# Fitting a nanobody to Cfp30B

How does a binder grip a surface where hydrophobic side chains lie among charges and exposed backbone? Burying nonpolar atoms pays, but polar groups stripped of water need new partners. This site on the 27 kDa antigen Cfp30B, from Planctomycetota, poses that problem.

Target sequence: MTDQPNPPGNISWVDLTVGGESNAEEVRDFYQQVVGWTHEPVDMGDYQDFCMQSSDGQVVAGICHAQGANADLPTTWLVYITVADIQASIAKCQASGGQVVKPIAKVGGGQFAVLKDPAGAVFAVYQAVS

Starting nanobody: QVQLVESGGGLVQAGGSLRLSCAASRSIFDISYYGWYRQAPGKQRELVADITEDGKTNYADSVKGRFTIARDNAKNTAYLQMNSLKPEDTAVYYCNAQLGPGSPRELWGQGTQVTVSS

Backbone model:
Amino acid sequence: MTDQPNPPGNISWVDLTVGGESNAEEVRDFYQQVVGWTHEPVDMGDYQDFCMQSSDGQVVAGICHAQGANADLPTTWLVYITVADIQASIAKCQASGGQVVKPIAKVGGGQFAVLKDPAGAVFAVYQAVS
Amino acid sequence: QVQLVESGGGLVQAGGSLRLSCAASRSIFDISYYGWYRQAPGKQRELVADITEDGKTNYADSVKGRFTIARDNAKNTAYLQMNSLKPEDTAVYYCNAQLGPGSPRELWGQGTQVTVSS
């Protein structure tokens, strides 16, 4: 689909889940000081996560607590790569020496999973609403 | 702060109608998806209807022909028109939105009660 904003293979999102003893607000402030981001809080109910913005106001990344949908995620920057068929991508991952870190979860109308490549790098795959 | 706010719930007689609204507080995102879900006491939350950015809709079988989902992108708002309401439609109705295509960013509203008396 030529008008699809994130065709299969695109890196469609990047976020950081802050877990363990770290404080997500302090990490948010770290990136603001180091790279000049600003932020907009996102209401998660009992807590806030953060959309980070570049100097022109464009949303460029998320900084999130290890809560809700992000519970159990490792503390690392994750790239989200759009795929056409998430089940097939997971099967190819496992057949090619990768691992599943977080199995398929729904988000909005779409789905994502967190995988690990044979070198140990963690990344996510996302399948859009069908 | 970015949040979803539902409105339009209430008490209605069987056969009546209600229109639910779900408004997003900020326009800095392209909302790629709105979904209306409901949860009756003692039951699992279930999808009622959803709509994509390009207007494609899906409905639960139990509401087809009675409910219509629509969106107004200029207002960052989704609507659920509920006609021919039945007592079994009684539930808390929740709005869900996906904040941008290709990401796991989603919001949930706090819910609005719909009660249909027989």

Numbering is sequential along each chain, with no antibody scheme. All structures and effects on binding here are computed predictions, not measurements. Each design is compared with the template, the best design so far.

## Design 1

Is complex formation favoured or disfavoured by phenylalanine in place of Leu99, valine in place of Gly102 and glutamate in place of Leu107? In the binder's CDR3 loop, Leu99 grazes target Val42, Leu107 rests against it, and the Gly102 backbone hydrogen-bonds to target Ser12.

Disfavoured, the prediction says, and the template stays. The nanobody docks differently, with Phe99 and Val102 against target Trp13 and Glu107 skimming target Pro41 and Val42. The new packing apparently fails to repay the lost contacts.

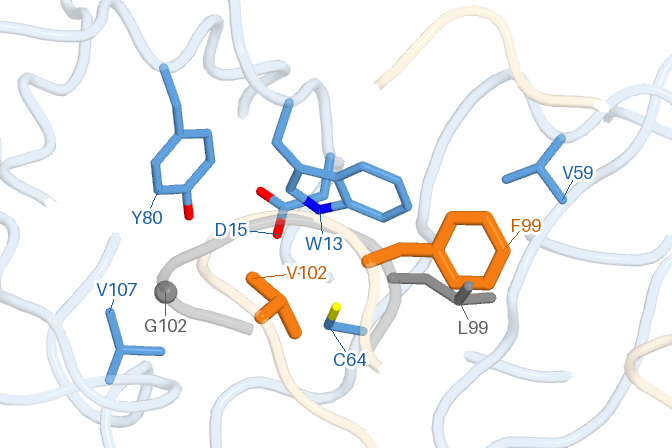
Valine in place of Gly102 and phenylalanine in place of Leu99 (old gray, new orange) near target Trp13 (blue), with the old binder laid onto the new pose. These views use one predicted model apiece and draw its polar contacts as dashes; some don't hold up in repeat predictions, and the text doesn't count them.

## Design 2

Is binding lost with asparagine in place of Ser103, a CDR3 residue lying against target Trp13?

Yes, predicted binding declines sharply. No reliable pose emerges, so the new contacts are unknown. The space beside the tryptophan may be too tight for an amide.

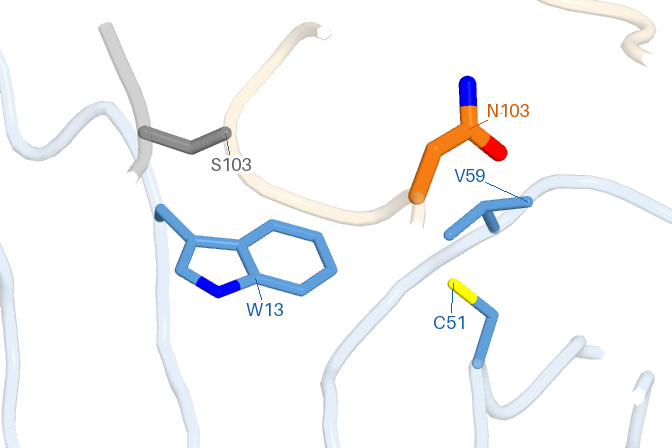
Asparagine in place of Ser103, overlaid on the template's pose near target Trp13.

## Design 3

Is leucine in place of Gln98 expected to be affinity-enhancing or affinity-reducing? This CDR3 glutamine hydrogen-bonds to target Tyr126.

It is expected to be enhancing, and this design becomes the template. Leu98 settles against target Val107 and Gly108, while binder Leu107 loosens from target Val42. Covering that nonpolar patch is probably worth more than the hydrogen bond.

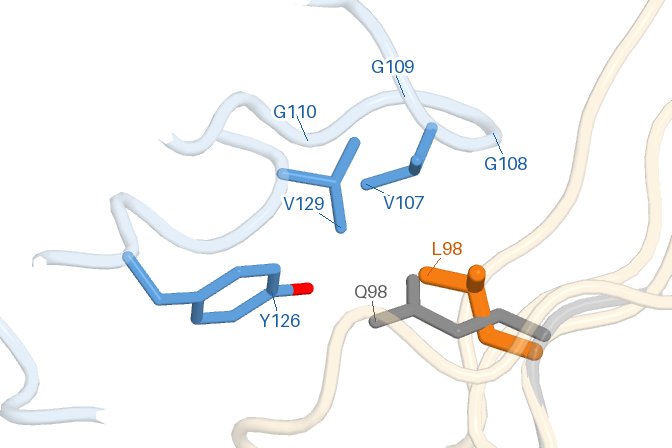
Leucine in place of Gln98, with target Val107, Gly108 and Tyr126.

## Design 4

Do valine in place of Phe29, aspartate in place of Gly102 and phenylalanine in place of Leu107 leave binding intact? Phe29, in CDR1, covers target Cys51 and Val59. Gly102 bonds to target Ser12, and Leu107 brushes target Val42, Asp43 and Met44.

No, they severely impair modelled binding, leaving no trustworthy pose. Losing the ring or crowding the glycine's position could be responsible, but the effects cannot be separated.

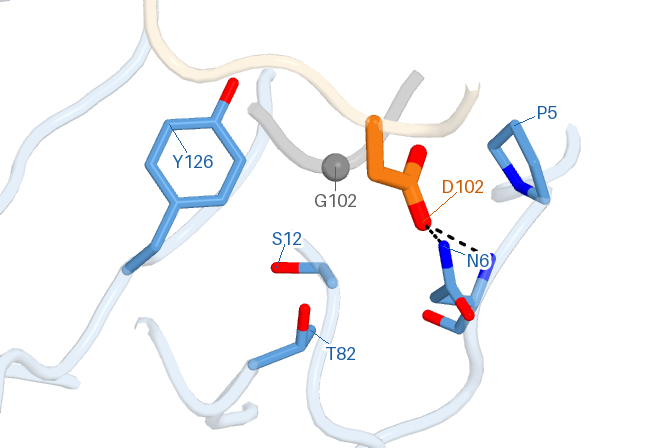
Aspartate in place of Gly102, with target Asn6, Ser12 and Tyr126.

## Design 5

Is aspartate in place of Pro104 affinity-enhancing, affinity-reducing or affinity-neutral? This CDR3 proline nestles among target Tyr80, Val107, Phe112 and Tyr126.

It is predicted to be strongly affinity-reducing, and the docking becomes uncertain. A carboxylate likely suits this largely aromatic pocket poorly, and the loop may need proline's rigidity.

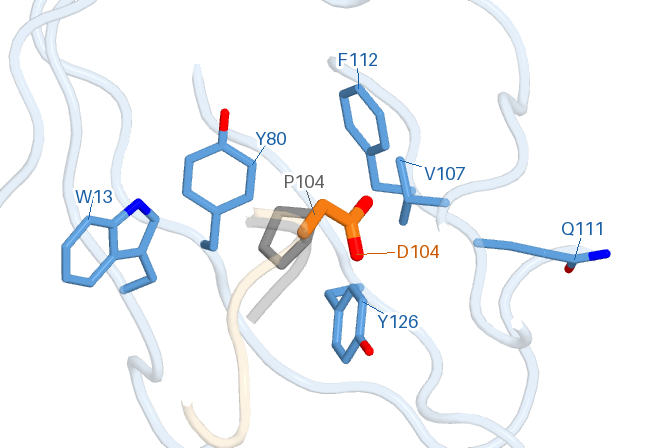
Aspartate in place of Pro104, overlaid on the template's pose among target Tyr80, Val107 and Phe112.

## Design 6

Should asparagine in place of Glu106 be avoided? This CDR3 glutamate leans on target Val107 and hydrogen-bonds to the backbone of target Gly108.

Yes, computed binding drops steeply, with no dependable pose. The shorter, neutral side chain may be unable to make both contacts.

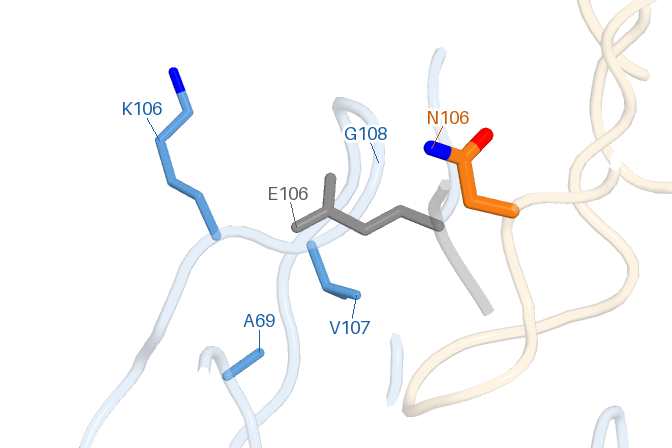
Asparagine in place of Glu106, with target Lys106, Val107 and Gly108.

## Design 7

Is complex formation favoured or disfavoured by tryptophan in place of Phe29, methionine in place of Pro101 and threonine in place of Glu106? Phe29 meets target Cys51 and Val59, and Glu106 holds target Val107 and Gly108. Pro101, in CDR3, touches target Pro5 and bonds through its backbone to target Asn6.

Heavily disfavoured in the prediction, which cannot place the nanobody reliably. A bulkier ring, a looser loop or a shorter reach might each contribute.

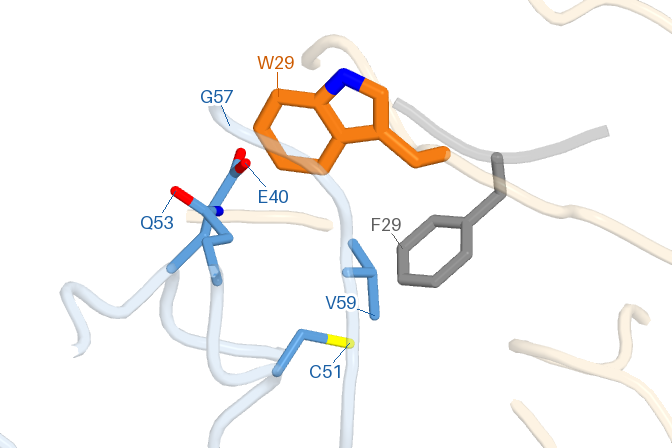
Tryptophan in place of Phe29, with target Cys51 and Val59.

## Design 8

Is binding lost with glycine in place of Asp54, glutamine in place of Gly100 and methionine in place of Arg105? Asp54 in CDR2 and Gly100 in CDR3 make no lasting target contact, while Arg105 in CDR3 lies against target Trp13.

No, predicted binding improves, and all three enter the template. Gln100 reaches target Val59, Met105 keeps the tryptophan contact, and Gly54 stays free. Binder Pro104 slips off target Tyr126. Extra packing and an uncharged neighbour for the tryptophan may help, though no single substitution can be credited.

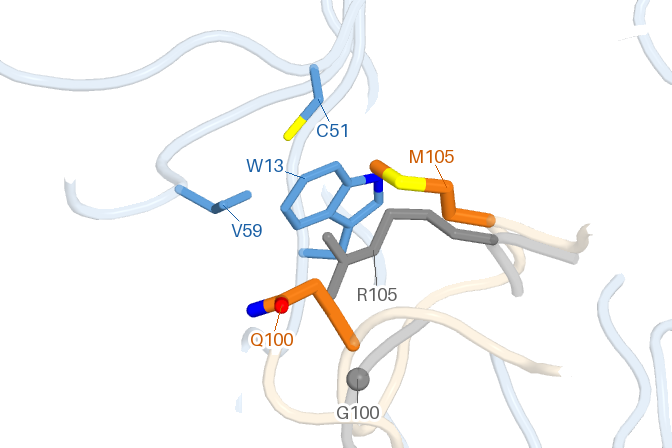
Methionine in place of Arg105 and glutamine in place of Gly100, with target Trp13 and Val59.

## Design 9

Is glycine in place of Tyr33 expected to enhance or reduce affinity? This CDR1 ring covers target Gly108, Gly109 and Val129.

It is expected to reduce it greatly. Gly33 makes no stable contact, and binder Val2 leaves target Val42, although binder Leu107 gains target Asp43. The target's glycines expose backbone that probably needs a broad ring to cover it.

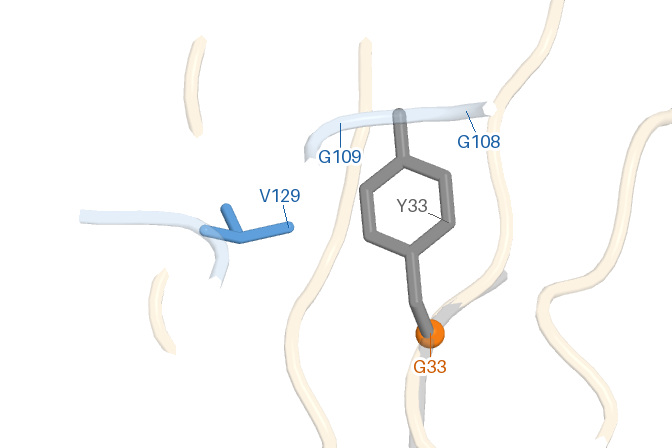
Glycine in place of Tyr33, with target Gly108, Gly109 and Val129.

## Design 10

Does arginine in place of Lys56 leave binding intact? This CDR2 lysine rests on target Ser130 and hydrogen-bonds to its backbone.

Yes, predicted binding is essentially untouched, and the template keeps lysine. Arg56 retains the hydrogen bond and adds a salt bridge to target Asp3. Competition from water may leave that bridge worth little.

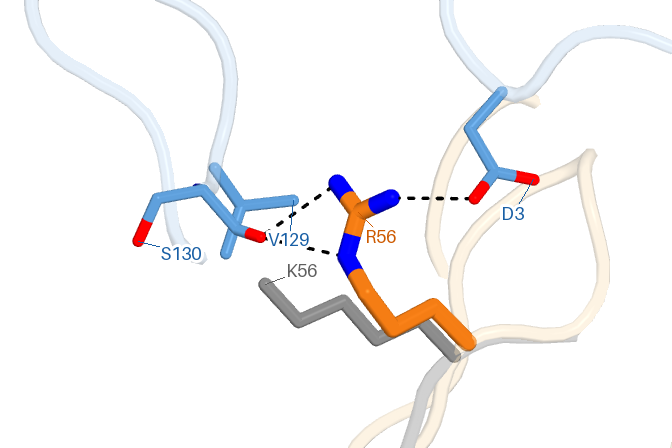
Arginine in place of Lys56, with target Asp3 and Ser130.

## Design 11

Is lysine in place of Leu98 enhancing, reducing or neutral for affinity? The binder's leucine sits against target Val107 and Gly108.

Strongly reducing, as modelled, and no convincing pose remains. With leucine also outdoing glutamine here, the likely lesson is that this patch prefers a nonpolar partner and resists a buried charge.

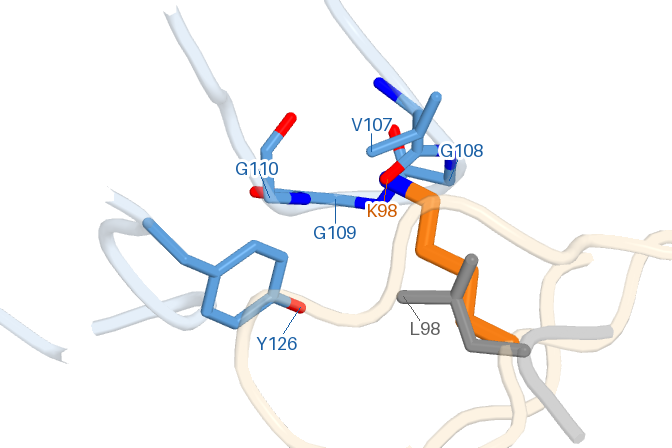
Lysine in place of Leu98, overlaid on the template's pose near target Val107 and Gly108.

## Design 12

Should histidine in place of Tyr33, histidine in place of Pro101 and leucine in place of Glu106 be avoided as a set? Tyr33 covers target Gly108, Gly109 and Val129. Pro101 meets target Pro5 and Asn6, and Glu106 meets target Val107 and Gly108.

Yes, expected binding falls a long way, and the pose is unresolved. Leucine cannot supply glutamate's side-chain hydrogen bond, but either histidine could matter as much.

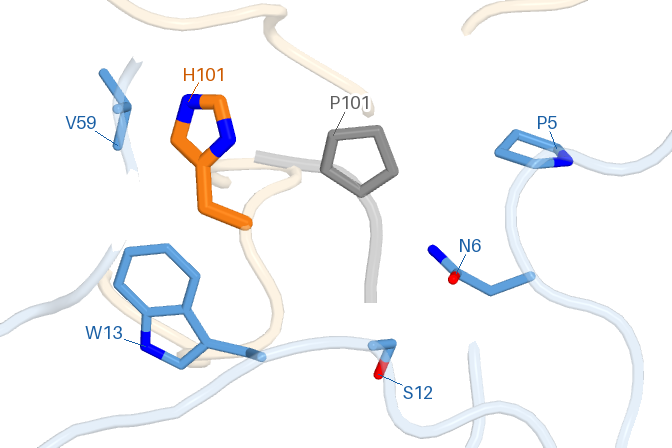
Histidine in place of Pro101, overlaid on the template's pose near target Pro5 and Asn6.

## Design 13

Is complex formation favoured or disfavoured by arginine in place of Glu53, a CDR2 residue that only grazes target Pro5?

It is predicted to be favoured, and arginine joins the template. Arg53 lies along target Met1 and Pro5 and hydrogen-bonds to the backbone of target Thr2. Binder Thr52 and Val2 gain hydrogen bonds to target Asp3 and Glu40 respectively, and binder Ile28 reaches target Gln53. The long side chain plausibly secures the target's N-terminus, and reversing the charge may ease repulsion from its Asp3.

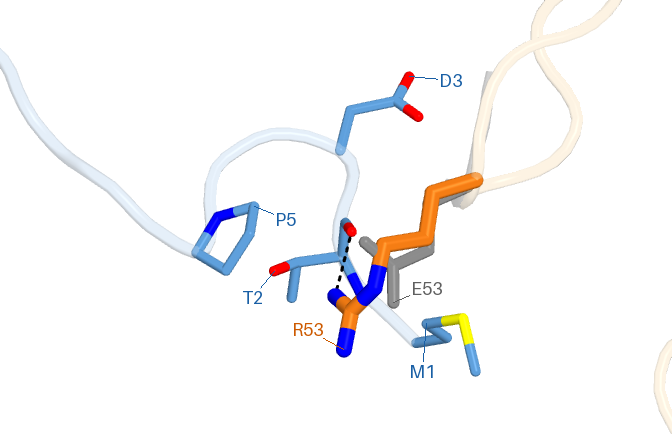
Arginine in place of Glu53, with target Met1, Thr2, Asp3 and Pro5.

## Design 14

Is binding lost with lysine in place of Arg26, serine in place of Tyr33 and aspartate in place of Gly102? Arg26, in CDR1, forms a salt bridge with target Glu40. Tyr33 covers target Gly108, Gly109 and Val129, and Gly102 bonds to target Ser12.

Yes, computed binding declines severely, without a credible pose. Design 9 makes the missing tyrosine ring a suspect, though the other substitutions may add to the cost.

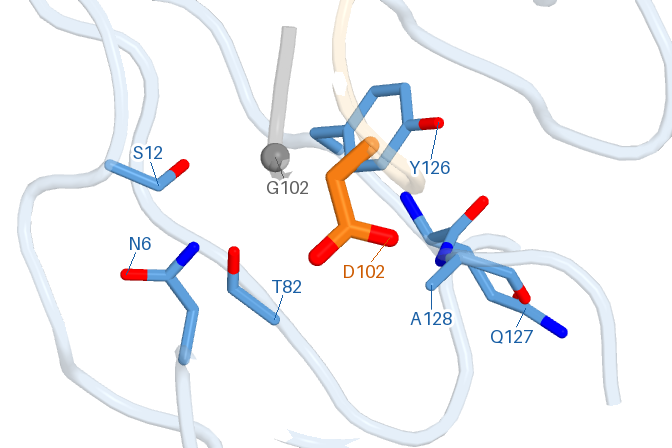
Aspartate in place of Gly102, overlaid on the template's pose near target Asn6 and Ser12.

## Design 15

Is tryptophan in place of Pro104 expected to enhance or reduce affinity? The binder's proline now touches target Trp13, Tyr80, Val107 and Phe112.

A large reduction is expected. Trp104 contacts target Tyr80, Val107 and Tyr126 but misses the target's Trp13 and Phe112. Binder Gln1 and Val2 also lose backbone hydrogen bonds to target Glu40. Since aspartate fares badly too, the pocket seems to need proline's compact shape, beyond hydrophobicity alone.

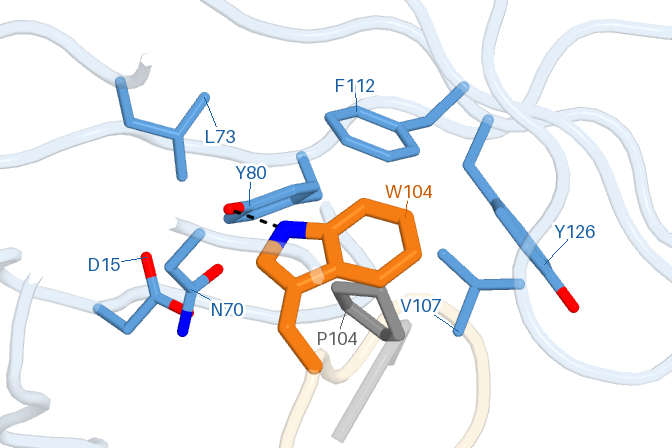
Tryptophan in place of Pro104, with target Tyr80, Val107, Phe112 and Tyr126.

## What does this target want from a binder?

Design 13 is the best overall and is predicted to bind far better than the starting nanobody. It carries Arg53, Gly54, Leu98, Gln100 and Met105.

Final sequence: QVQLVESGGGLVQAGGSLRLSCAASRSIFDISYYGWYRQAPGKQRELVADITRGGKTNYADSVKGRFTIARDNAKNTAYLQMNSLKPEDTAVYYCNALLQPGSPMELWGQGTQVTVSS

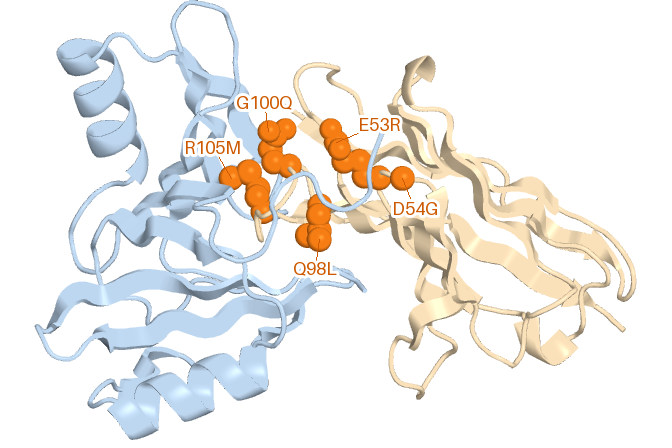
The final complex, with the target pale blue, the binder pale orange and side chains that differ from the start as orange spheres.

The predictions favour a closely fitted CDR3, with a small Ser103 beside target Trp13 and a compact Pro104 in the aromatic pocket. Around target Val107 to Gly109, they favour the binder's nonpolar Leu98, aromatic Tyr33 and long, hydrogen-bonding Glu106. At the target's N-terminus, they prefer a long, positive Arg53 in CDR2.

The binder's Gly54, Gln100 and Met105 are supported only as a group. Its Arg26, Phe29, Pro101 and Gly102 look worth keeping, although they change only in combinations. Its Gln1 and Val2 pair with the target strand from Glu40 to Asp43 and remain untested.

The predictions argue against lysine's charge at binder position 98, charge or bulk at 104, a larger side chain at 103, a shorter one at 106, and removing the ring at 33.